User: The target is an OmpA family protein from Myxococcia: MNRVIRLGVLMLSFMAMNAACAAQGGPDEPEAPGSKNVYFDSAKYEPRGGEDYFELGRVAELMQHDESLHVLVVGHTDSVGSVESNRELAFKRASEIERILNDAVPAARPRTKVAFHGEERPTETNSTKEGRAKNRRVELYFYYLNEGEDEQAKLQSEFNGKLEFRANASASFGG

The starting binder is a nanobody, numbered sequentially along its chain: DVQLQASGGGSVQAGGSLRLSCVASQNISSLSAVGWYRQVPGSQRERVALIFSSIIDYAGSVEGRFTISRDNAKNSIYLQMNNLKPEDSAVYYCRAVNFNDYWGQGTQVTVSS

Backbone model:
């Protein structure tokens, strides 16, 4: 089981990272979760729940059984509100998902990285209620680090350098 | 690989209680998420309750009346159903997830007026 999961996750990470340099969701992957989305109600940073928790369960299993697997947790909002308040909300959403995963898999804590785009990376139109609901999300991306690789530089390169990380949030939000 | 065997269904009058059990063929402590779904003929399965780590989540229609729990020592997942209503009548399926998605065979719950 562990060997199969590592191979499946490795293949998925390569395809997702190569295809999704622009911080949007990657292509579909055949056997392991590709990028995953967790959704939120307006102004909320707690997940809506339901099926998303079973998908987070699969993520937890992958990270539990593959000690080399890293996850980037990226927060997003719709366009309602100010850019600054949406940057803060996106950070809170990603941080809540990080907390949930680290509760489930404490060993994943050093392999979990929080970043955010706020409202700057919609996947749907913000002109409709339905499109806004799909933009209120956290995306989870999986990757491996090569020996000696600078993690932040790798992720900035693969997301066109527009990703804001937890360190940026500490300077802005005091957190 | 993992087989789930659901039991504990039956017929009960409205206001009554039932306790559903789901026994796994293997150690469930390695399963990150477990839950119960229900289905009436002609409809899609609906989530009733789940456990993921320390998170317990209920469908709004059962919150306050149903309680999900797990007993890792017995490889079992439970659904205590109190104050049952006719609209709770359905086949109840347990679900468990690791890398794969496992479903029990279902157990019928029938609530009469």
């Amino acid at each position: 089981m562990n060997r199969v999961i590592r191979l499946g996750v490795l293949m998925l990470s390569f395809m997702a990272m190569n295809a999704a340099c622009a911080a949007q969701g990657g292509p579909d992957e055949p056997e392991a979760p590709g990028s995953k989305n967790v959704y939120f109600d307006s102004a909320k940073y707690e997940p809506r729940g339901g099926e998303d928790y079973f998908e987070l369960g699969r993520v937890a299993e992958l990270m539990q059984h593959d000690e080399s697997l890293h996850v980037l947790v990226v927060g997003h909002t719709d366009s309602v509100g100010s850019v600054e308040s949406n940057r803060e909300l996106a950070f809170k959403r990603a941080s809540e998902i990080e907390r949930i995963l680290n509760d489930a898999v404490p060993a994943a804590r050093p392999r979990t990285k929080v970043a955010f785009h706020g409202e700057e990376r919609p996947t749907e139109t913000n002109s409709t209620k339905e499109g806004r609901a799909k933009n209120r999300r956290v995306e989870l991306y999986f990757y491996y680090l090569n020996e000696g690789e600078d993690e932040q530089a790798k992720l900035q390169s693969e997301f066109n350098g527009k990703l804001e990380f937890r360190a940026n949030a500490s300077a802005s939000f005091g957190g | 690989d993992v087989q789930l065997q659901a039991s504990g269904g039956g017929s009960v009058q409205a206001g009554g209680s039932l306790r559903l059990s789901c026994v796994a063929s293997q150690n469930i402590s390695s399963l990150s998420a477990v839950g119960w779904y229900r289905q009436v003929p002609g409809s899609q399965r609906e989530r009733v309750a789940l456990i993921f780590s320390s998170i317990i989540d209920y469908a709004g229609s059962v919150e306050g009346r149903f309680t999900i729990s797990r007993d890792n020592a017995k490889n079992s997942i439970y659904l205590q159903m109190n104050n049952l209503k006719p609209e709770d009548s359905a086949v109840y399926y347990c679900r468990a997830v690791n890398f794969n998605d496992y479903w029990g065979q279902g157990t019928q719950v029938t609530v009469s007026s």

Reply: All structures and binding effects discussed here are computed predictions, not measurements.

User: Is the binder swap F52->G expected to increase affinity for the target?

Reply: No; a large decrease is expected. F52, in CDR2, rests against Y53, L56, G57 and A60 on one target helix and I100 and A104 on another. With glycine, the model finds no reliable way to dock the binder. The ring probably anchors it in this mostly hydrophobic patch, which glycine cannot fill.

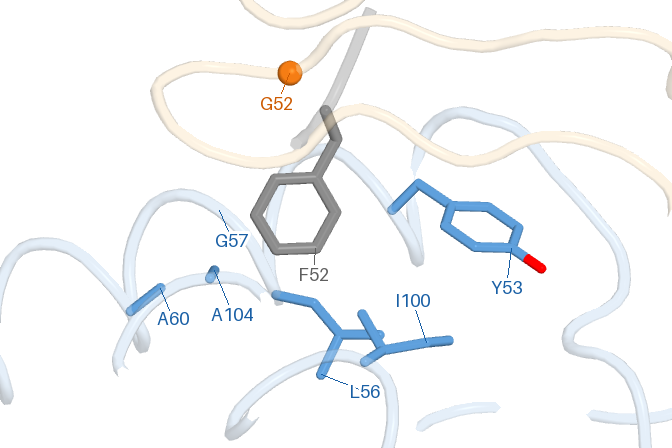
F52->G with target Y53, L56, G57, A60, I100 and A104, showing the old side chain in gray, the new in orange and target residues in blue. Throughout, dashed lines are the polar contacts of just the one model drawn; the discussion ignores those that don't recur across predictions.

User: Does S32->Y render the binder less effective at binding?

Reply: No; it is predicted to be about equally effective. In CDR1, S32 hydrogen-bonds to target E61 and the backbone of target G57. Tyrosine only grazes E61, so those bonds seem dispensable. The parent stays as it is.

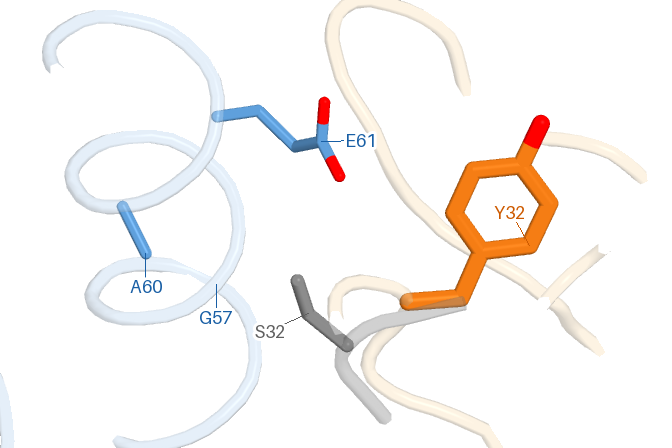
S32->Y with target G57, A60 and E61.

User: Is binding better after A33->L/N98->D, or not?

Reply: Not better; it is predicted to be far worse. In the parent, CDR1's A33 lies against target F54 and CDR3's N98 against target E61. The variant has no dependable bound structure. Leucine might crowd F54, or aspartate might repel E61, but this pair cannot separate the two.

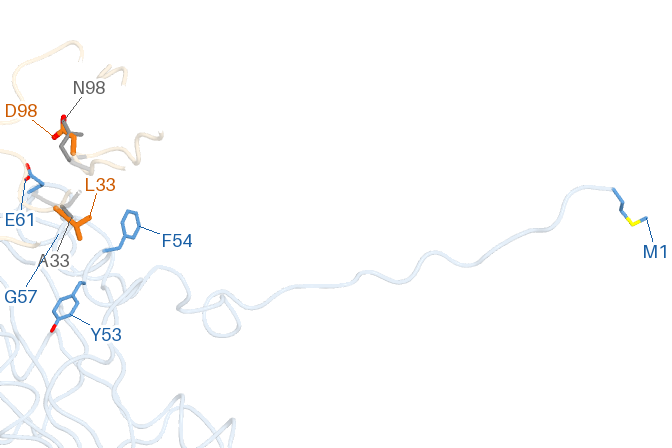
A33->L/N98->D with target Y53, F54, G57 and E61.

User: Does the L31->N/F52->Q/F99->W variant gain or lose affinity compared with the parent?

Reply: It is predicted to lose a great deal, and its placement is uncertain. The parent's L31, in CDR1, only brushes target E61, while F99, in CDR3, meets target I5, E61, L62 and H65. Putting polar glutamine into F52's hydrophobic patch is a plausible cause, though the other swaps may contribute.

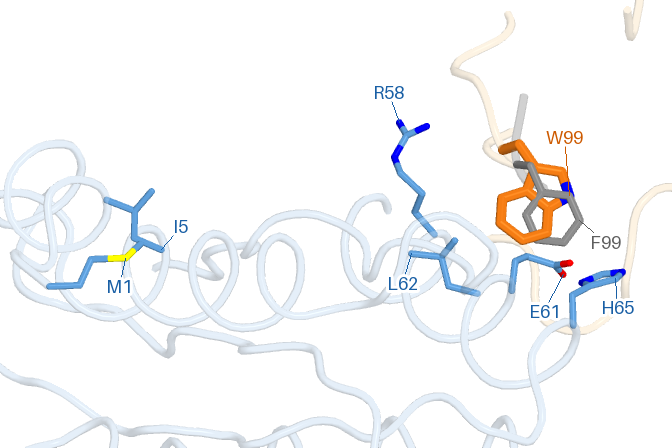
F99->W with target I5, R58, E61, L62 and H65.

User: How would you characterise the impact of N98->D alone on the bound state?

Reply: The bound state is predicted to be stabilised, and this variant becomes the parent. Aspartate sits against target E61 as asparagine did, and binder S29 gains a hydrogen bond to E61. Bringing two acids together is not an obvious benefit, so the contacts explain little. The result does point to A33->L as the trouble in the earlier pair.

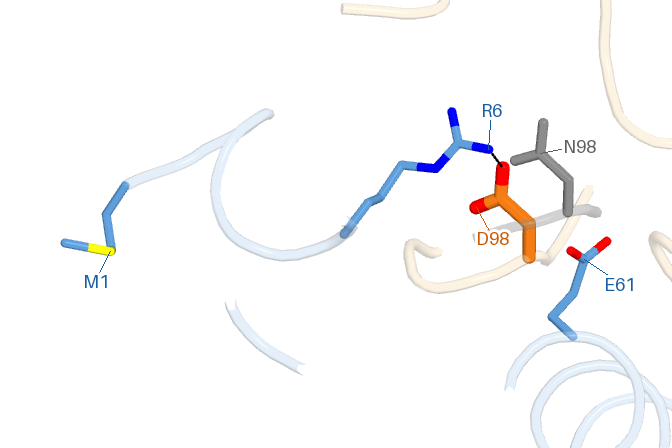
N98->D with target M1, R6 and E61.

User: Does V97->P help or hurt?

Reply: Neither, by prediction, so it is not kept. V97, in CDR3, leans on target F54 and R58, whereas proline scarcely reaches F54. Binder R47 and L50 lose contact with target G50 and F54 respectively, while binder L31 picks up target A60. Valine's particular fit appears not to be essential.

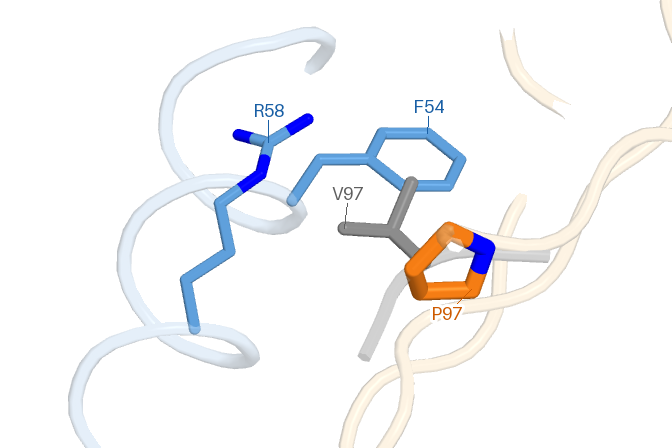
V97->P with target F54 and R58.

User: Is A33->L/F52->V expected to increase affinity?

Reply: No; a large decrease is expected, with no convincing docked arrangement. Leucine adds bulk where alanine meets target F54. Valine is hydrophobic, but probably too short to span both target helices as F52 does. Either swap could be responsible.

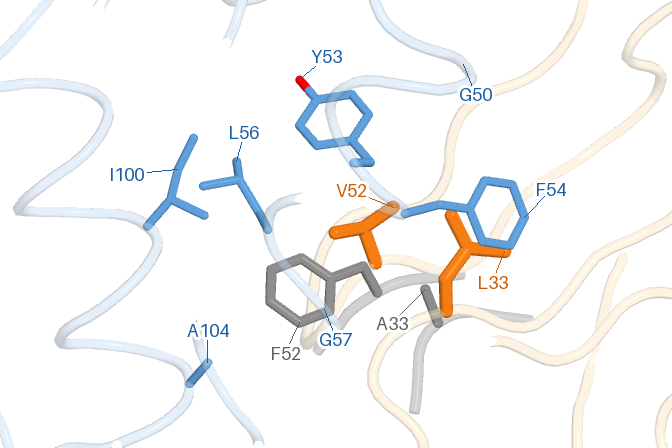
F52->V/A33->L laid onto the parent's pose, with target Y53, F54, L56, G57, I100 and A104.

User: Does A33->F/F99->W render the binder less effective?

Reply: Yes, far less effective in the prediction, and the model cannot settle on a complex. Both swaps enlarge a side chain already touching the target, A33 at F54 and F99 at E61, L62 and H65. Crowding is a reasonable guess, but the blame cannot be divided.

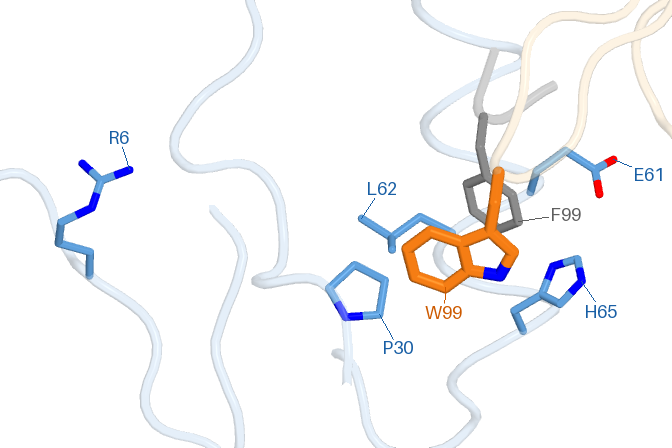
F99->W with target R6, P30, E61, L62 and H65.

User: Is binding better after I55->S/D98->R/Y102->M, or not?

Reply: It is predicted to be much worse. I55, in CDR2, covers target Y53 and I100, but serine hardly touches Y53. Arginine at 98 only skims target R58 and E61, forming no salt bridge where aspartate lay against E61. CDR3's position 102 makes no lasting contact either way. Binder S29 and L31 also lose contacts. Reduced hydrophobic cover and the charge reversal are both suspects.

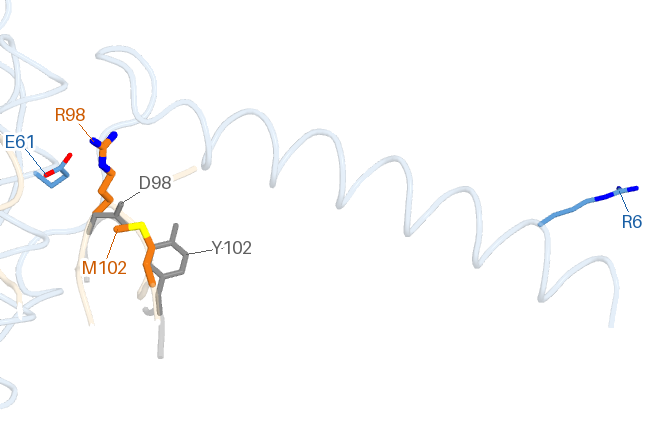
D98->R/Y102->M with target R6 and E61.

User: Does L31->V/V97->I gain or lose affinity compared with the parent?

Reply: Neither; predicted affinity is roughly conserved, and the parent stands. Binder position 31 shifts from target Q64, A104 and V105 to A60, E61 and Q64. Isoleucine at 97 keeps valine's contacts with target F54 and R58. These conservative swaps seem to exchange one adequate fit for another.

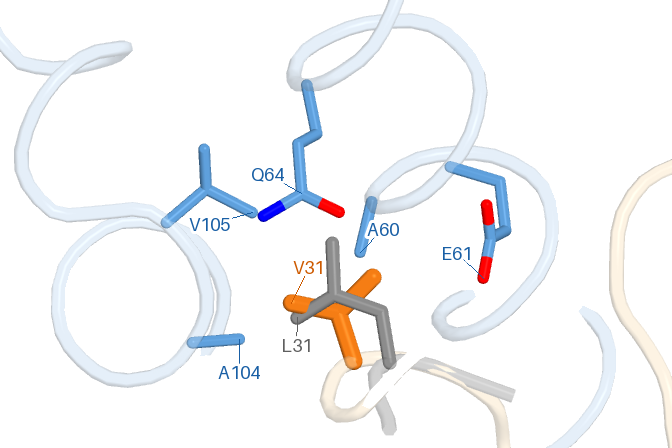
L31->V with target A60, E61, Q64, A104 and V105.

User: What is the impact of D57->V on the bound state?

Reply: The modelled bound state is essentially unaltered, and the swap is not adopted. Binder D57, in CDR2, rests on target Y53, and so does valine, suggesting the charge matters little here. Binder S29's bond to target E61 and L31's contacts with target Q64 and A104 disappear at no evident net cost.

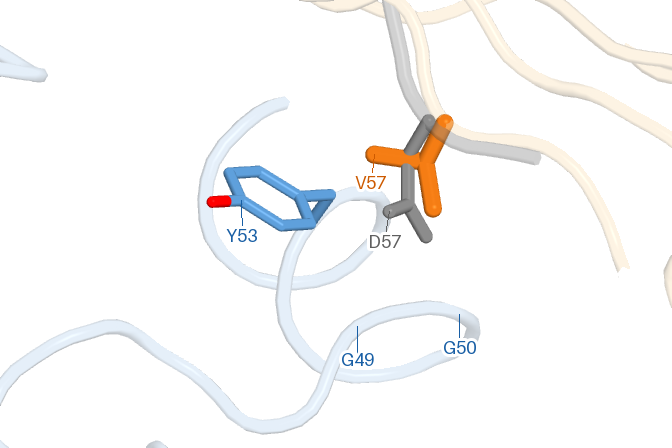
D57->V with target G49, G50 and Y53.

User: Does A33->W help or hurt?

Reply: It is predicted to hurt badly, leaving no trustworthy binding position. Here the swap at 33 stands alone, replacing a methyl group against target F54 with a double ring. There is probably room only for something small, which also fits the variants carrying leucine or phenylalanine there.

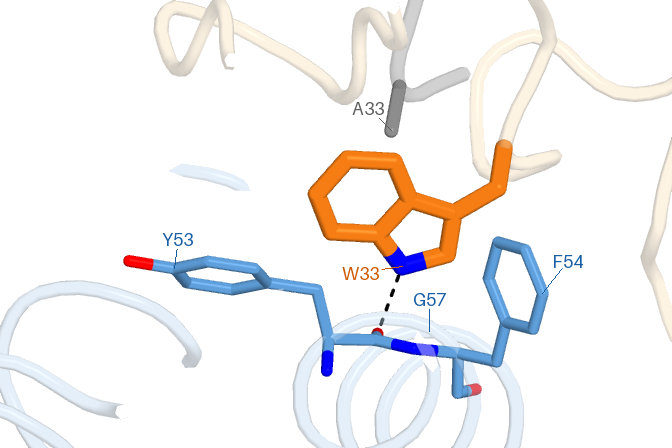
A33->W with target Y53, F54 and G57.

User: Is S32->Y/V97->N expected to increase affinity?

Reply: Yes, an increase is expected, and this becomes the parent. Position 32 gives up a backbone hydrogen bond with target E61, but tyrosine now spreads over target G57, A60, E61 and V105. Asparagine at 97 loses target R58, stays against F54 and hydrogen-bonds to its backbone. Binder S29 and L31 lose contacts.

Tyrosine alone made little difference in the starting design, so the new hydrogen bond may help it settle. Asparagine is not tested alone, however, and neither swap can take sole credit.

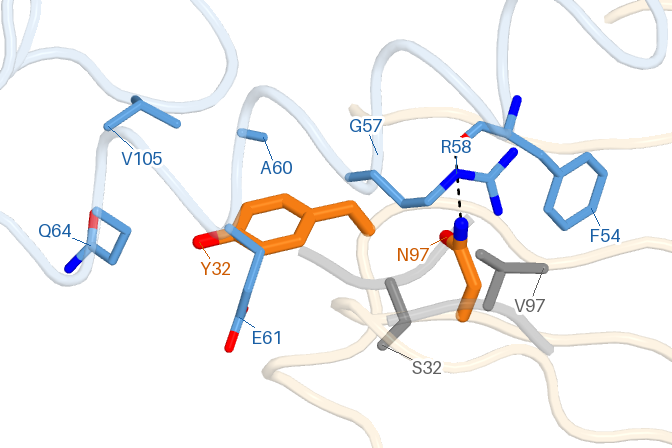
S32->Y/V97->N with target F54, G57, R58, A60, E61 and V105.

User: Does L50->F render the binder less effective?

Reply: Yes, it is predicted to be less effective. Binder L50, in CDR2, touches target G50, Y53 and F54. Phenylalanine loses F54 and reaches target G49 instead, while binder D57 loses its hydrogen bond to the backbone of target G50. The ring may be too bulky for this spot where the target's loop enters the helix.

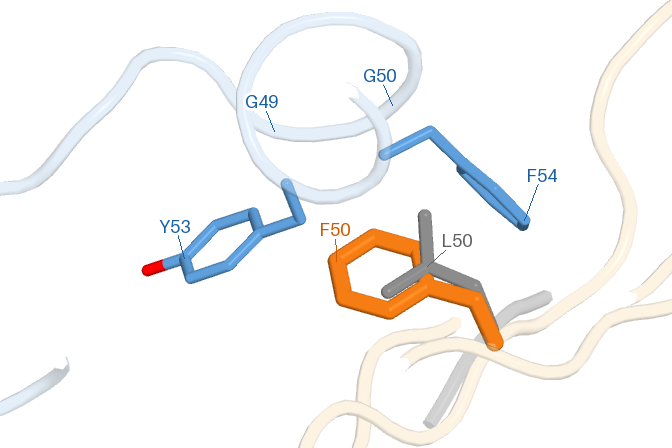
L50->F with target G49, G50, Y53 and F54.

User: Is binding better after D101->Y, or not?

Reply: No, it is predicted to be far worse. D101, in CDR3, forms a salt bridge with target R58, whereas tyrosine finds no steady partner. Binder Y32 gains target Q64, and binder R95 is no longer near the like-charged R58, but neither makes up the loss. Giving up the bridge with no contact in its place is the likely cost.

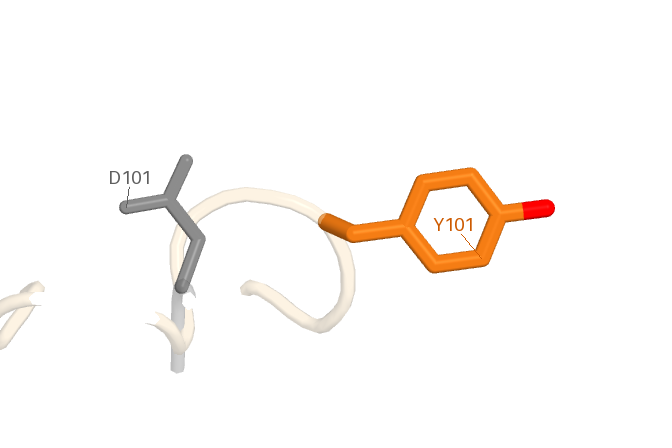
D101->Y, with the parent laid onto the variant's pose and no target residue near enough to draw.

User: Does L50->V/D101->F gain or lose affinity compared with the parent?

Reply: Neither; predicted affinity is about the same, so the parent remains. The salt bridge goes again, but phenylalanine lies against target F54 and R58, and binder R95 is again clear of R58. Valine at 50 keeps only target F54, while binder R47 and D57 gain target G50 and G49 respectively. The bridge thus looks replaceable, though either the ring's contacts or the smaller residue at 50 could be compensating.

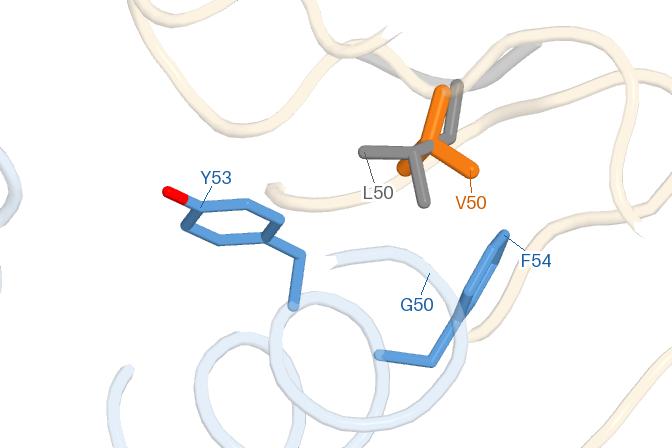
L50->V with target G50, Y53 and F54.

User: How would you characterise the impact of L50->V/I55->V/F99->Y on the bound state?

Reply: It is predicted to be stabilised, and the swaps are kept. F99 touches only target L62 in the parent. Tyrosine adds R58 and E61 and hydrogen-bonds to K36 on a target strand, presumably through its hydroxyl. Valine at 55 preserves the contacts with target Y53 and I100. Valine at 50 again keeps just F54, with binder R47 and D57 meeting the target's G49 and G50 loop. The new bond is an appealing explanation, but no swap is isolated.

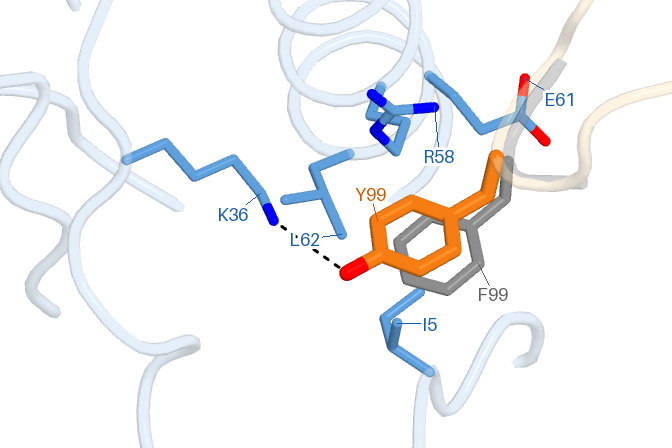
F99->Y with target I5, K36, R58, E61 and L62.

User: Which design is best overall?

Reply: The one carrying S32->Y/L50->V/I55->V/V97->N/N98->D/F99->Y. It is predicted to bind far better than the starting design, with a confidently modelled interface.

Its sequence is: DVQLQASGGGSVQAGGSLRLSCVASQNISSLYAVGWYRQVPGSQRERVAVIFSSVIDYAGSVEGRFTISRDNAKNSIYLQMNNLKPEDSAVYYCRANDYNDYWGQGTQVTVSS

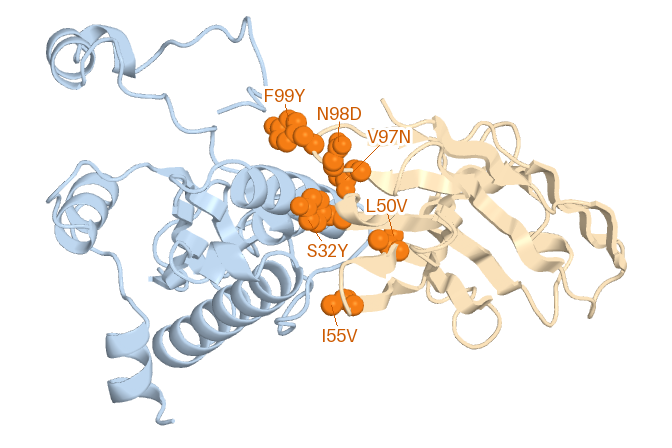
The whole final complex, with the target in pale blue, the binder in pale orange and side chains that differ from the start as orange spheres.

User: What does this target want from a binder?

Reply: The predictions favor close cover of the target helix running from E51 to H65. On the binder, that means phenylalanine at 52, reaching across to target I100 and A104, with a hydrophobic neighbour at 55. Target F54 is best met by alanine at 33 and a modest aliphatic residue at 50. Binder Y37 and R95, never varied, also touch F54 and hold target E51 by a hydrogen bond and a salt bridge.

Tyrosine at 32 with asparagine at 97 is favored as a pair, adding cover along the helix and a bond to its backbone. Aspartate is preferred at 98 despite nearby target E61. Tyrosine at 99, reaching target K36, belongs to the best combination. Position 101 appears to need contact with target R58, through aspartate or perhaps phenylalanine alongside valine at 50.

The predictions argue against bulk at 33, phenylalanine at 50, losing the ring at 52 and tyrosine at 101. Tryptophan at 99 and arginine at 98 appear only in poorly faring combinations, so the case against them is less certain.